Researcher: A phenylalanine sits at one edge of this site on a polyketide synthase from Mycobacteriales, which also presents a valine, a proline and several charged side chains.

The target sequence is MFKRRRAEGGRPPLTAAVLHGWLVEQIAERVNCSPADIDSAQPFENYGLDSRAAVQLSGKLEKLVEQRLSPAILFEYQTIDDLTVHLADRLQLSAR

The starting design, a helical minibinder of 81 residues, is SDEFIDELVRKLEGMPFDRKLTVFALVVARVIDEITEEQAERLIDVLRRIMRERGDPELEREMVRRIRDQFEEALERRRRQ

Structure prediction before any mutation:
């Protein structure tokens, strides 16, 4: 176990797989379903994610990736898969 | 110069709230790298008008603050060039 990340240490580095899983969990929580029931290729609209939840989630995502993100980013990249690909590329995340 | 903002305002008329946000976001993404101070102020005004339809002042303040921060970053890049 090593602590070569942020000053606190203890959080593993963000990867595309971690980001994808985090998004699945966040969406599942907000729409009250099991993460296993999330189809990450479906538009957020198909889960019933409303715009307030989408904007709030963009704020949590901004904190996770430690970069300023558009509050409308879930409207620009409308699936978990598309958003993950965009952010992984923008942040140069390993795939893991 | 600001023709796209006039077009945006006309295009938004009659759209449901979520669609207005989608169209607004796509326009911002297209123009953010070349935005001027005047265009940024006008687009913030458009965003405030869209958000008022929702009737959620906290959400409006968060959206406006975060979009303004994006515009300010883009304007700073342009000033340095």

What does E58M, in the binder's fourth helix, do?

Modeller: Every structure and binding change here is a computed prediction rather than an observation. E58M scores level with the start. The glutamate's salt bridge to target R52 goes, and methionine finds no lasting partner, so the bridge seems dispensable. The start remains the running best.

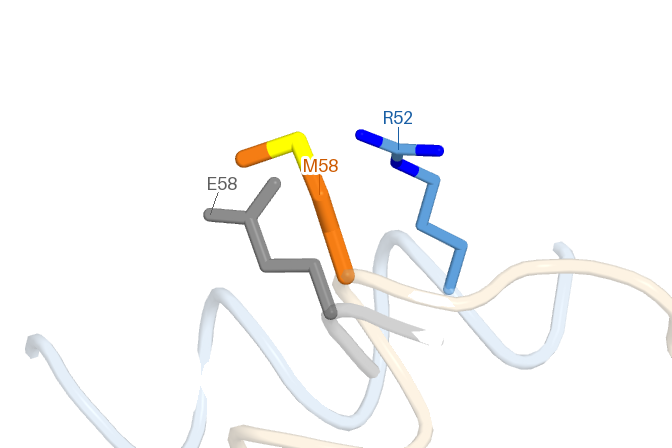
E58M beside target R52, with the old side chain gray, the new one orange and the target blue. In every panel, a dashed line is a polar contact in that particular model; the discussion ignores those that don't recur across predictions.

Researcher: And R54Y, in the third helix?

Modeller: Predicted affinity rises sharply. Arginine hydrogen-bonds to target S51, whereas tyrosine hydrogen-bonds to target R52 and lies against it. A neutral ring plausibly suits that positive neighbour better than another arginine. The binder also shifts, bringing its D18 into hydrogen bonds with S51. This becomes the running best.

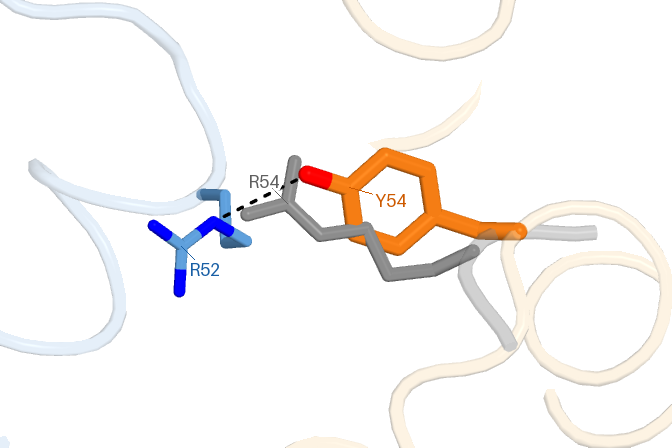
R54Y and target R52, with the old binder laid onto the new pose.

Researcher: What about R66H, in the fourth helix?

Modeller: It scores far below the running best. R66 hydrogen-bonds to target S58 and the backbone of V55, L69 and S70, and forms a salt bridge with target E62. Histidine, shorter and mostly neutral, probably cannot span that network, and the design has no reliable placement.

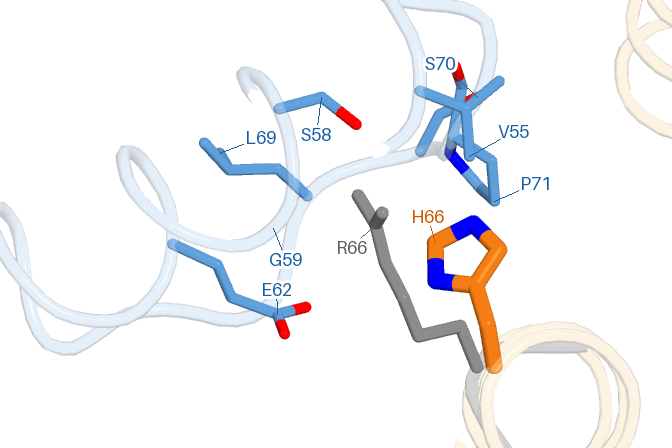
R66H laid onto the earlier pose, near target S58, E62 and L69.

Researcher: How does A25L, in the second helix, fare?

Modeller: Predicted affinity falls steeply. Alanine rests on target A72 and F75; leucine meets P71 and F75, while binder R66 loses its bond to the target S70 backbone. The extra bulk may disturb the fit nearby.

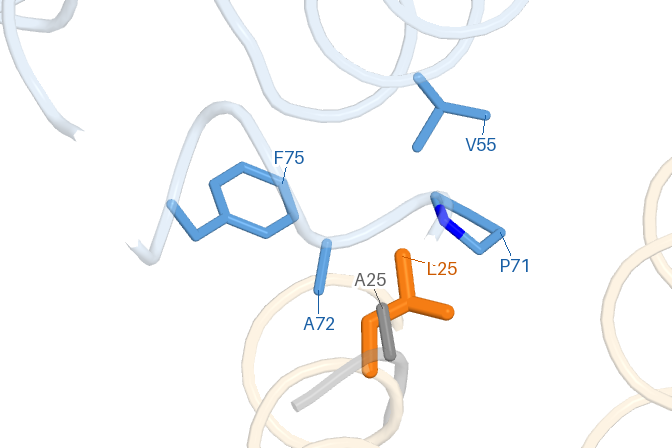
A25L among target V55, P71, A72 and F75.

Researcher: And Q70Y, in the fourth helix?

Modeller: By the model, it is less likely to bind. Glutamine touches target S70, and tyrosine extends to R68 and L69 too, but the binder moves and its D18 loses the hydrogen bonds to target S51. The broader local contact apparently does not repay that move.

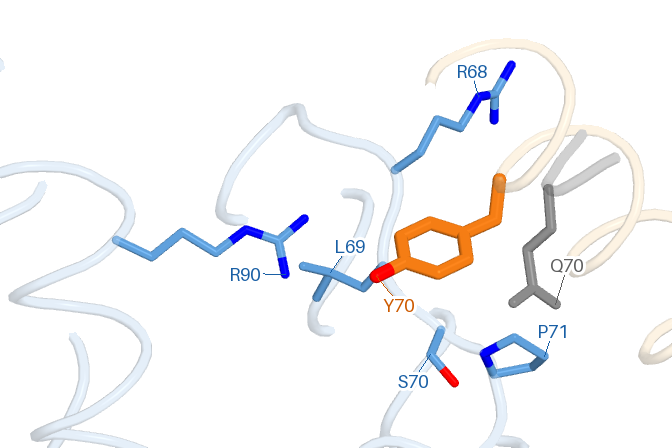
Q70Y with target R68, L69, S70 and P71.

Researcher: What does R30M do in the second helix?

Modeller: The design scores far below the running best. Neither side chain makes lasting contact with the target, so the contacts leave this unexplained.

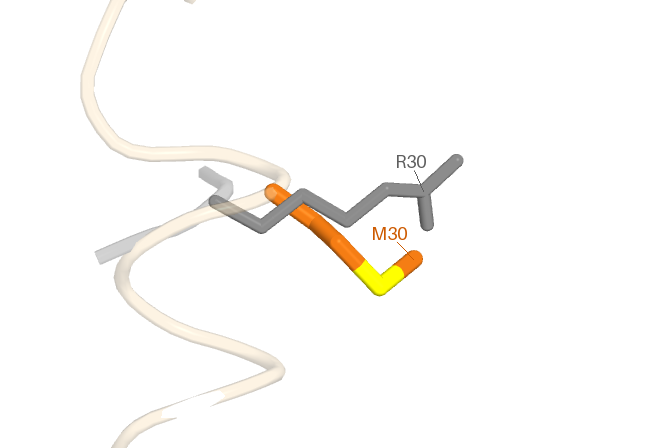
R30M, with the old binder laid onto the new pose and no target residue close enough to draw.

Researcher: What about L26K/R30M/M63A, spanning the second and fourth helices?

Modeller: Predicted affinity rises, making this the running best. Position 26 gives up target A72 and F75, position 63 gives up target V55 and P71, and position 30 stays off the interface. The binder resettles with its F17 against target S51, V55 and F75. That aromatic packing may outweigh the losses, but no single substitution can be credited.

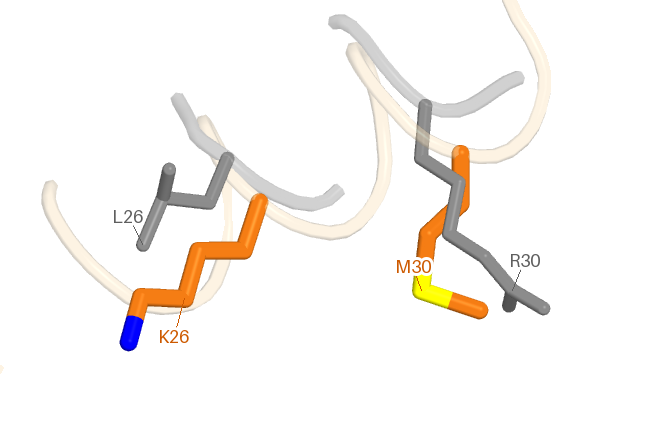
L26K and R30M, with the old binder laid onto the new pose and no target residue close enough to draw.

Researcher: How does L59E, in the fourth helix, compare with that?

Modeller: It is much less likely to bind, by the model. Leucine nestles against target R52, V55 and Q56; with glutamate, no dependable pose emerges. Burying a charge against valine probably costs more than pairing with R52 could return.

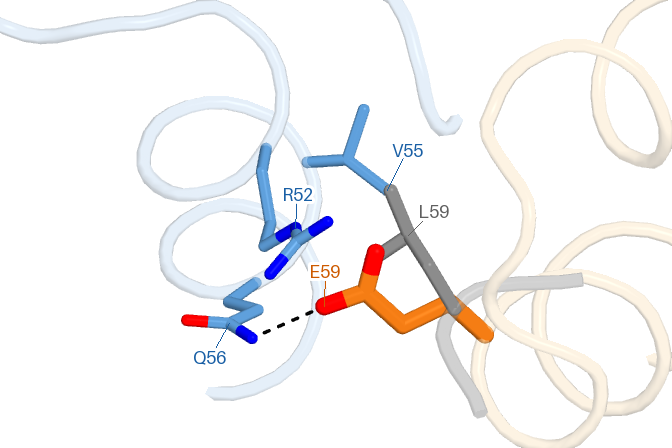
L59E beside target R52, V55 and Q56.

Researcher: And R66H on this background?

Modeller: Predicted affinity falls a long way. Arginine bonds to target S58, E62 and the L69 backbone, while histidine only grazes G59 and E62. Reach and charge both appear to matter.

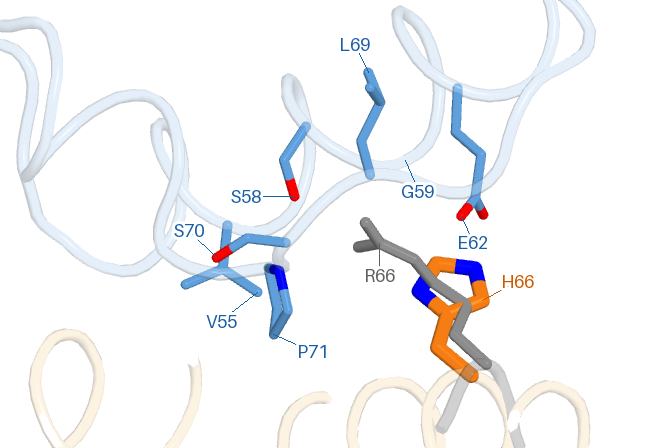
R66H with target S58, G59, E62 and L69.

Researcher: What happens with D18E/A25L/Q70Y?

Modeller: It scores far below the running best. Beforehand, D18 in the second helix touches target F75, A25 just brushes the target, and Q70 leans on target R68. Afterwards the binder cannot be placed with confidence. A25L and Q70Y each scored poorly earlier, but their shares here cannot be separated.

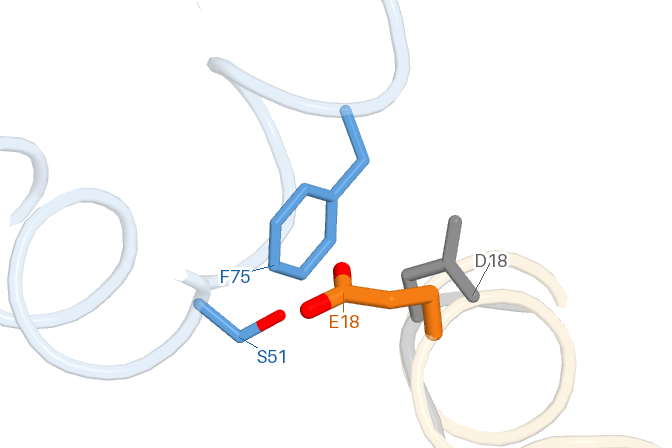
D18E laid onto the earlier pose, near target S51 and F75.

Researcher: And T22A/A25L/M30R, all in the second helix?

Modeller: Predicted affinity falls heavily. Positions 22 and 25 go from glancing contact to lying against target F75, and position 30 still has no partner. The binder shifts, and its F17 loses target S51, V55 and F75. That loss may be the cost, though which substitution causes it is unclear.

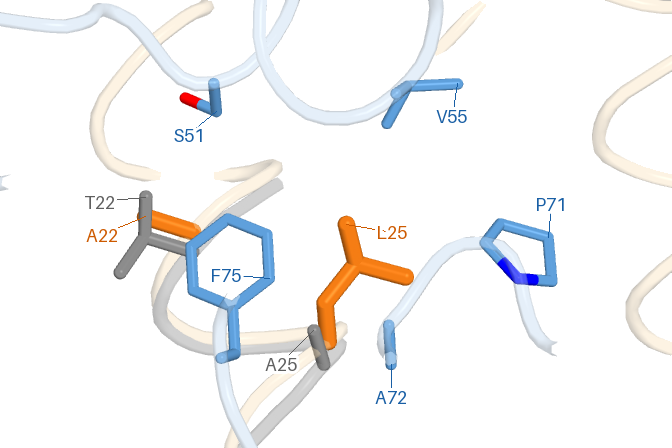
A25L and T22A near target A72 and F75, with the old binder laid onto the new pose.

Researcher: What does D18E do alone?

Modeller: It scores above the running best and takes its place. Glutamate keeps aspartate's contact with target F75, and also touches and hydrogen-bonds to target S51. The extra methylene seems to supply the reach, a benefit hidden in the earlier combination.

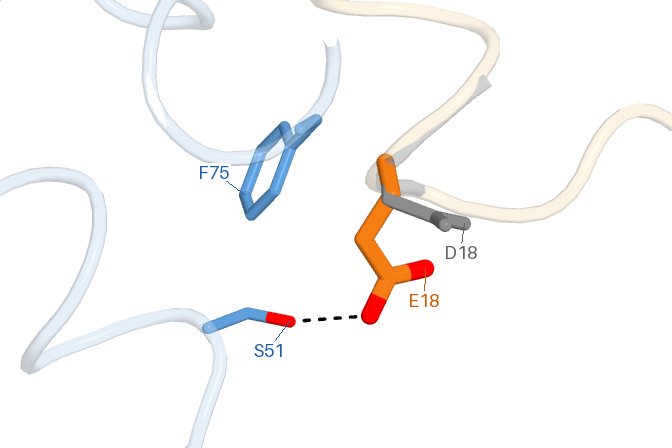
D18E with target S51 and F75.

Researcher: How about V27G/Y54A/R66H?

Modeller: The model makes it far less likely to bind, with no trustworthy pose. It removes the tyrosine lying against target S51 and R52, and the arginine bonded to target S58, E62 and L69. Binder V27 has no lasting target contact, though glycine could loosen the second helix. Any of these may contribute.

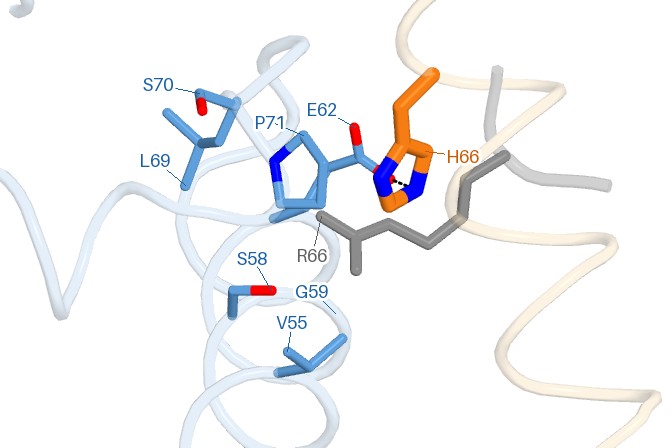
R66H near target S58, E62, L69 and P71.

Researcher: And E18I/R66H/E73Q?

Modeller: This scores far below the running best, and its placement is uncertain. Besides replacing R66, it removes the side chain that hydrogen-bonds to target S51 and the fourth-helix charge that pairs with target R68. Given its earlier results, R66H could suffice, so little can be inferred about the others.

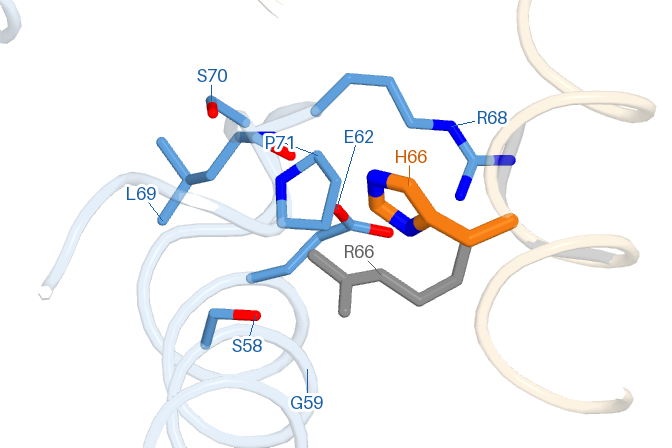
R66H laid onto the earlier pose, near target S58, E62, R68 and L69.

Researcher: What about E18F?

Modeller: Predicted affinity falls. Phenylalanine still meets target F75 but loses glutamate's packing and hydrogen bond with target S51. A ring beside F75 seems an inadequate trade for that polar link.

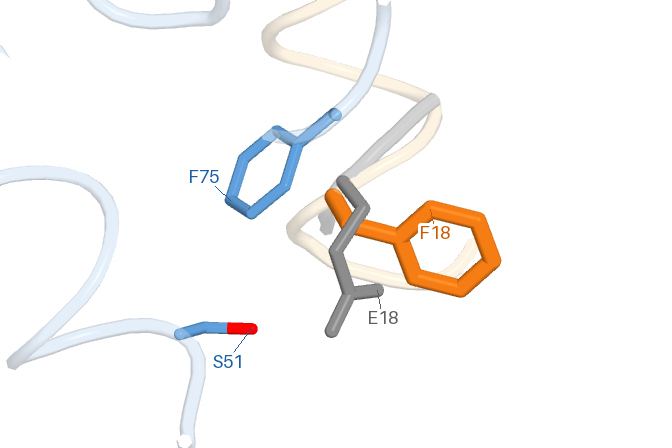
E18F beside target S51 and F75.

Researcher: And E73R?

Modeller: It scores below the running best. The salt bridge to target R68 gives way to two positive charges close together, which presumably repel.

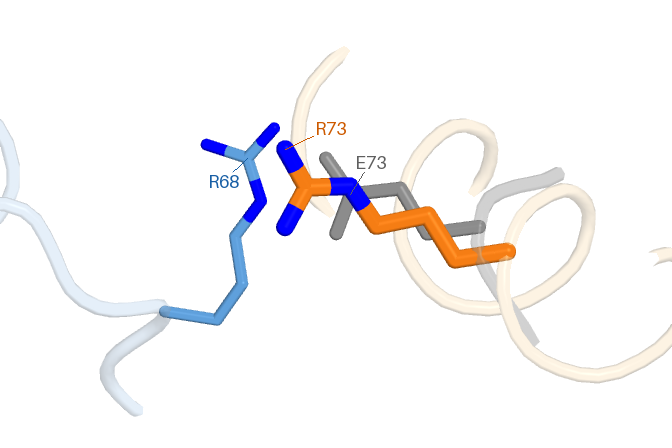
E73R beside target R68.

Researcher: What does L59F do?

Modeller: Predicted affinity is about unchanged, so leucine stays. Phenylalanine keeps target R52 and V55 but not Q56. Elsewhere, binder A25 gains target P71, while binder F17 loses target V55 and F75. A larger nonpolar group seems tolerated without net benefit.

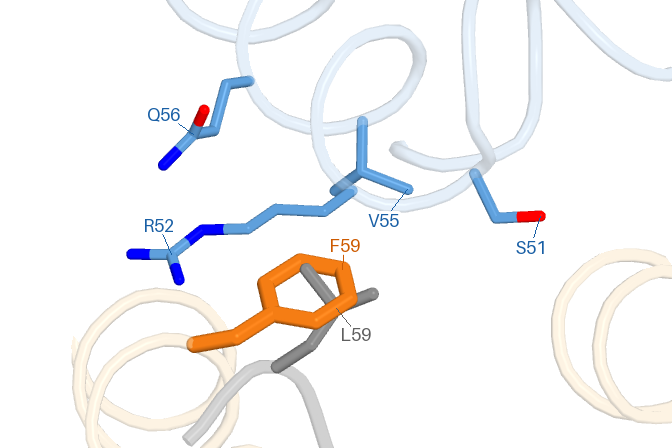
L59F among target S51, R52, V55 and Q56.

Researcher: Which design is best overall?

Modeller: The one carrying D18E/L26K/R30M/R54Y/M63A. It scores far above the start, and its interface is predicted with confidence.

Its sequence is SDEFIDELVRKLEGMPFERKLTVFAKVVAMVIDEITEEQAERLIDVLRRIMREYGDPELEREAVRRIRDQFEEALERRRRQ

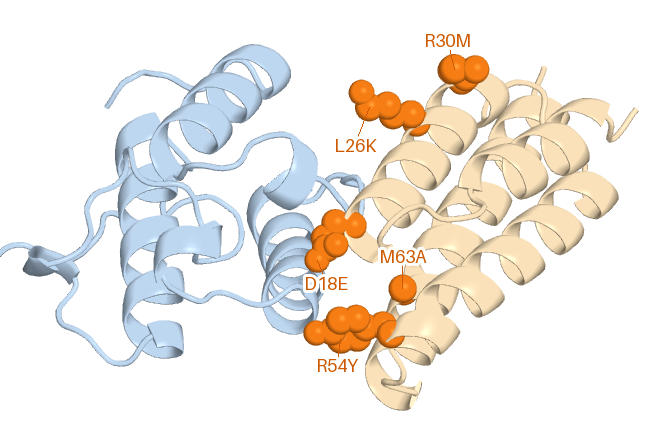
The final complex, with the target pale blue, the binder pale orange and side chains that differ from the start as orange spheres.

Researcher: So what does this target want from a binder?

Modeller: The predictions favor arginine at binder position 66, reaching target S58, E62 and the L69 backbone. Around target S51, R52 and V55, they favor tyrosine at 54, a nonpolar side chain such as leucine at 59, and glutamate at 18 for its hydrogen bond. An acid at 73 suits target R68. Binder F17, L21 and I67 cover the nonpolar surface of target V55, P71, A72 and F75, while binder D56 and D69 pair with target R52 and R68, though none of those binder positions is varied here.

They disfavor histidine at 66, an acid at 59, a positive charge at 73, phenylalanine at 18, and the added bulk of leucine at 25 or tyrosine at 70. Methionine at 30 depends on context, scoring poorly alone but acceptable alongside L26K/M63A.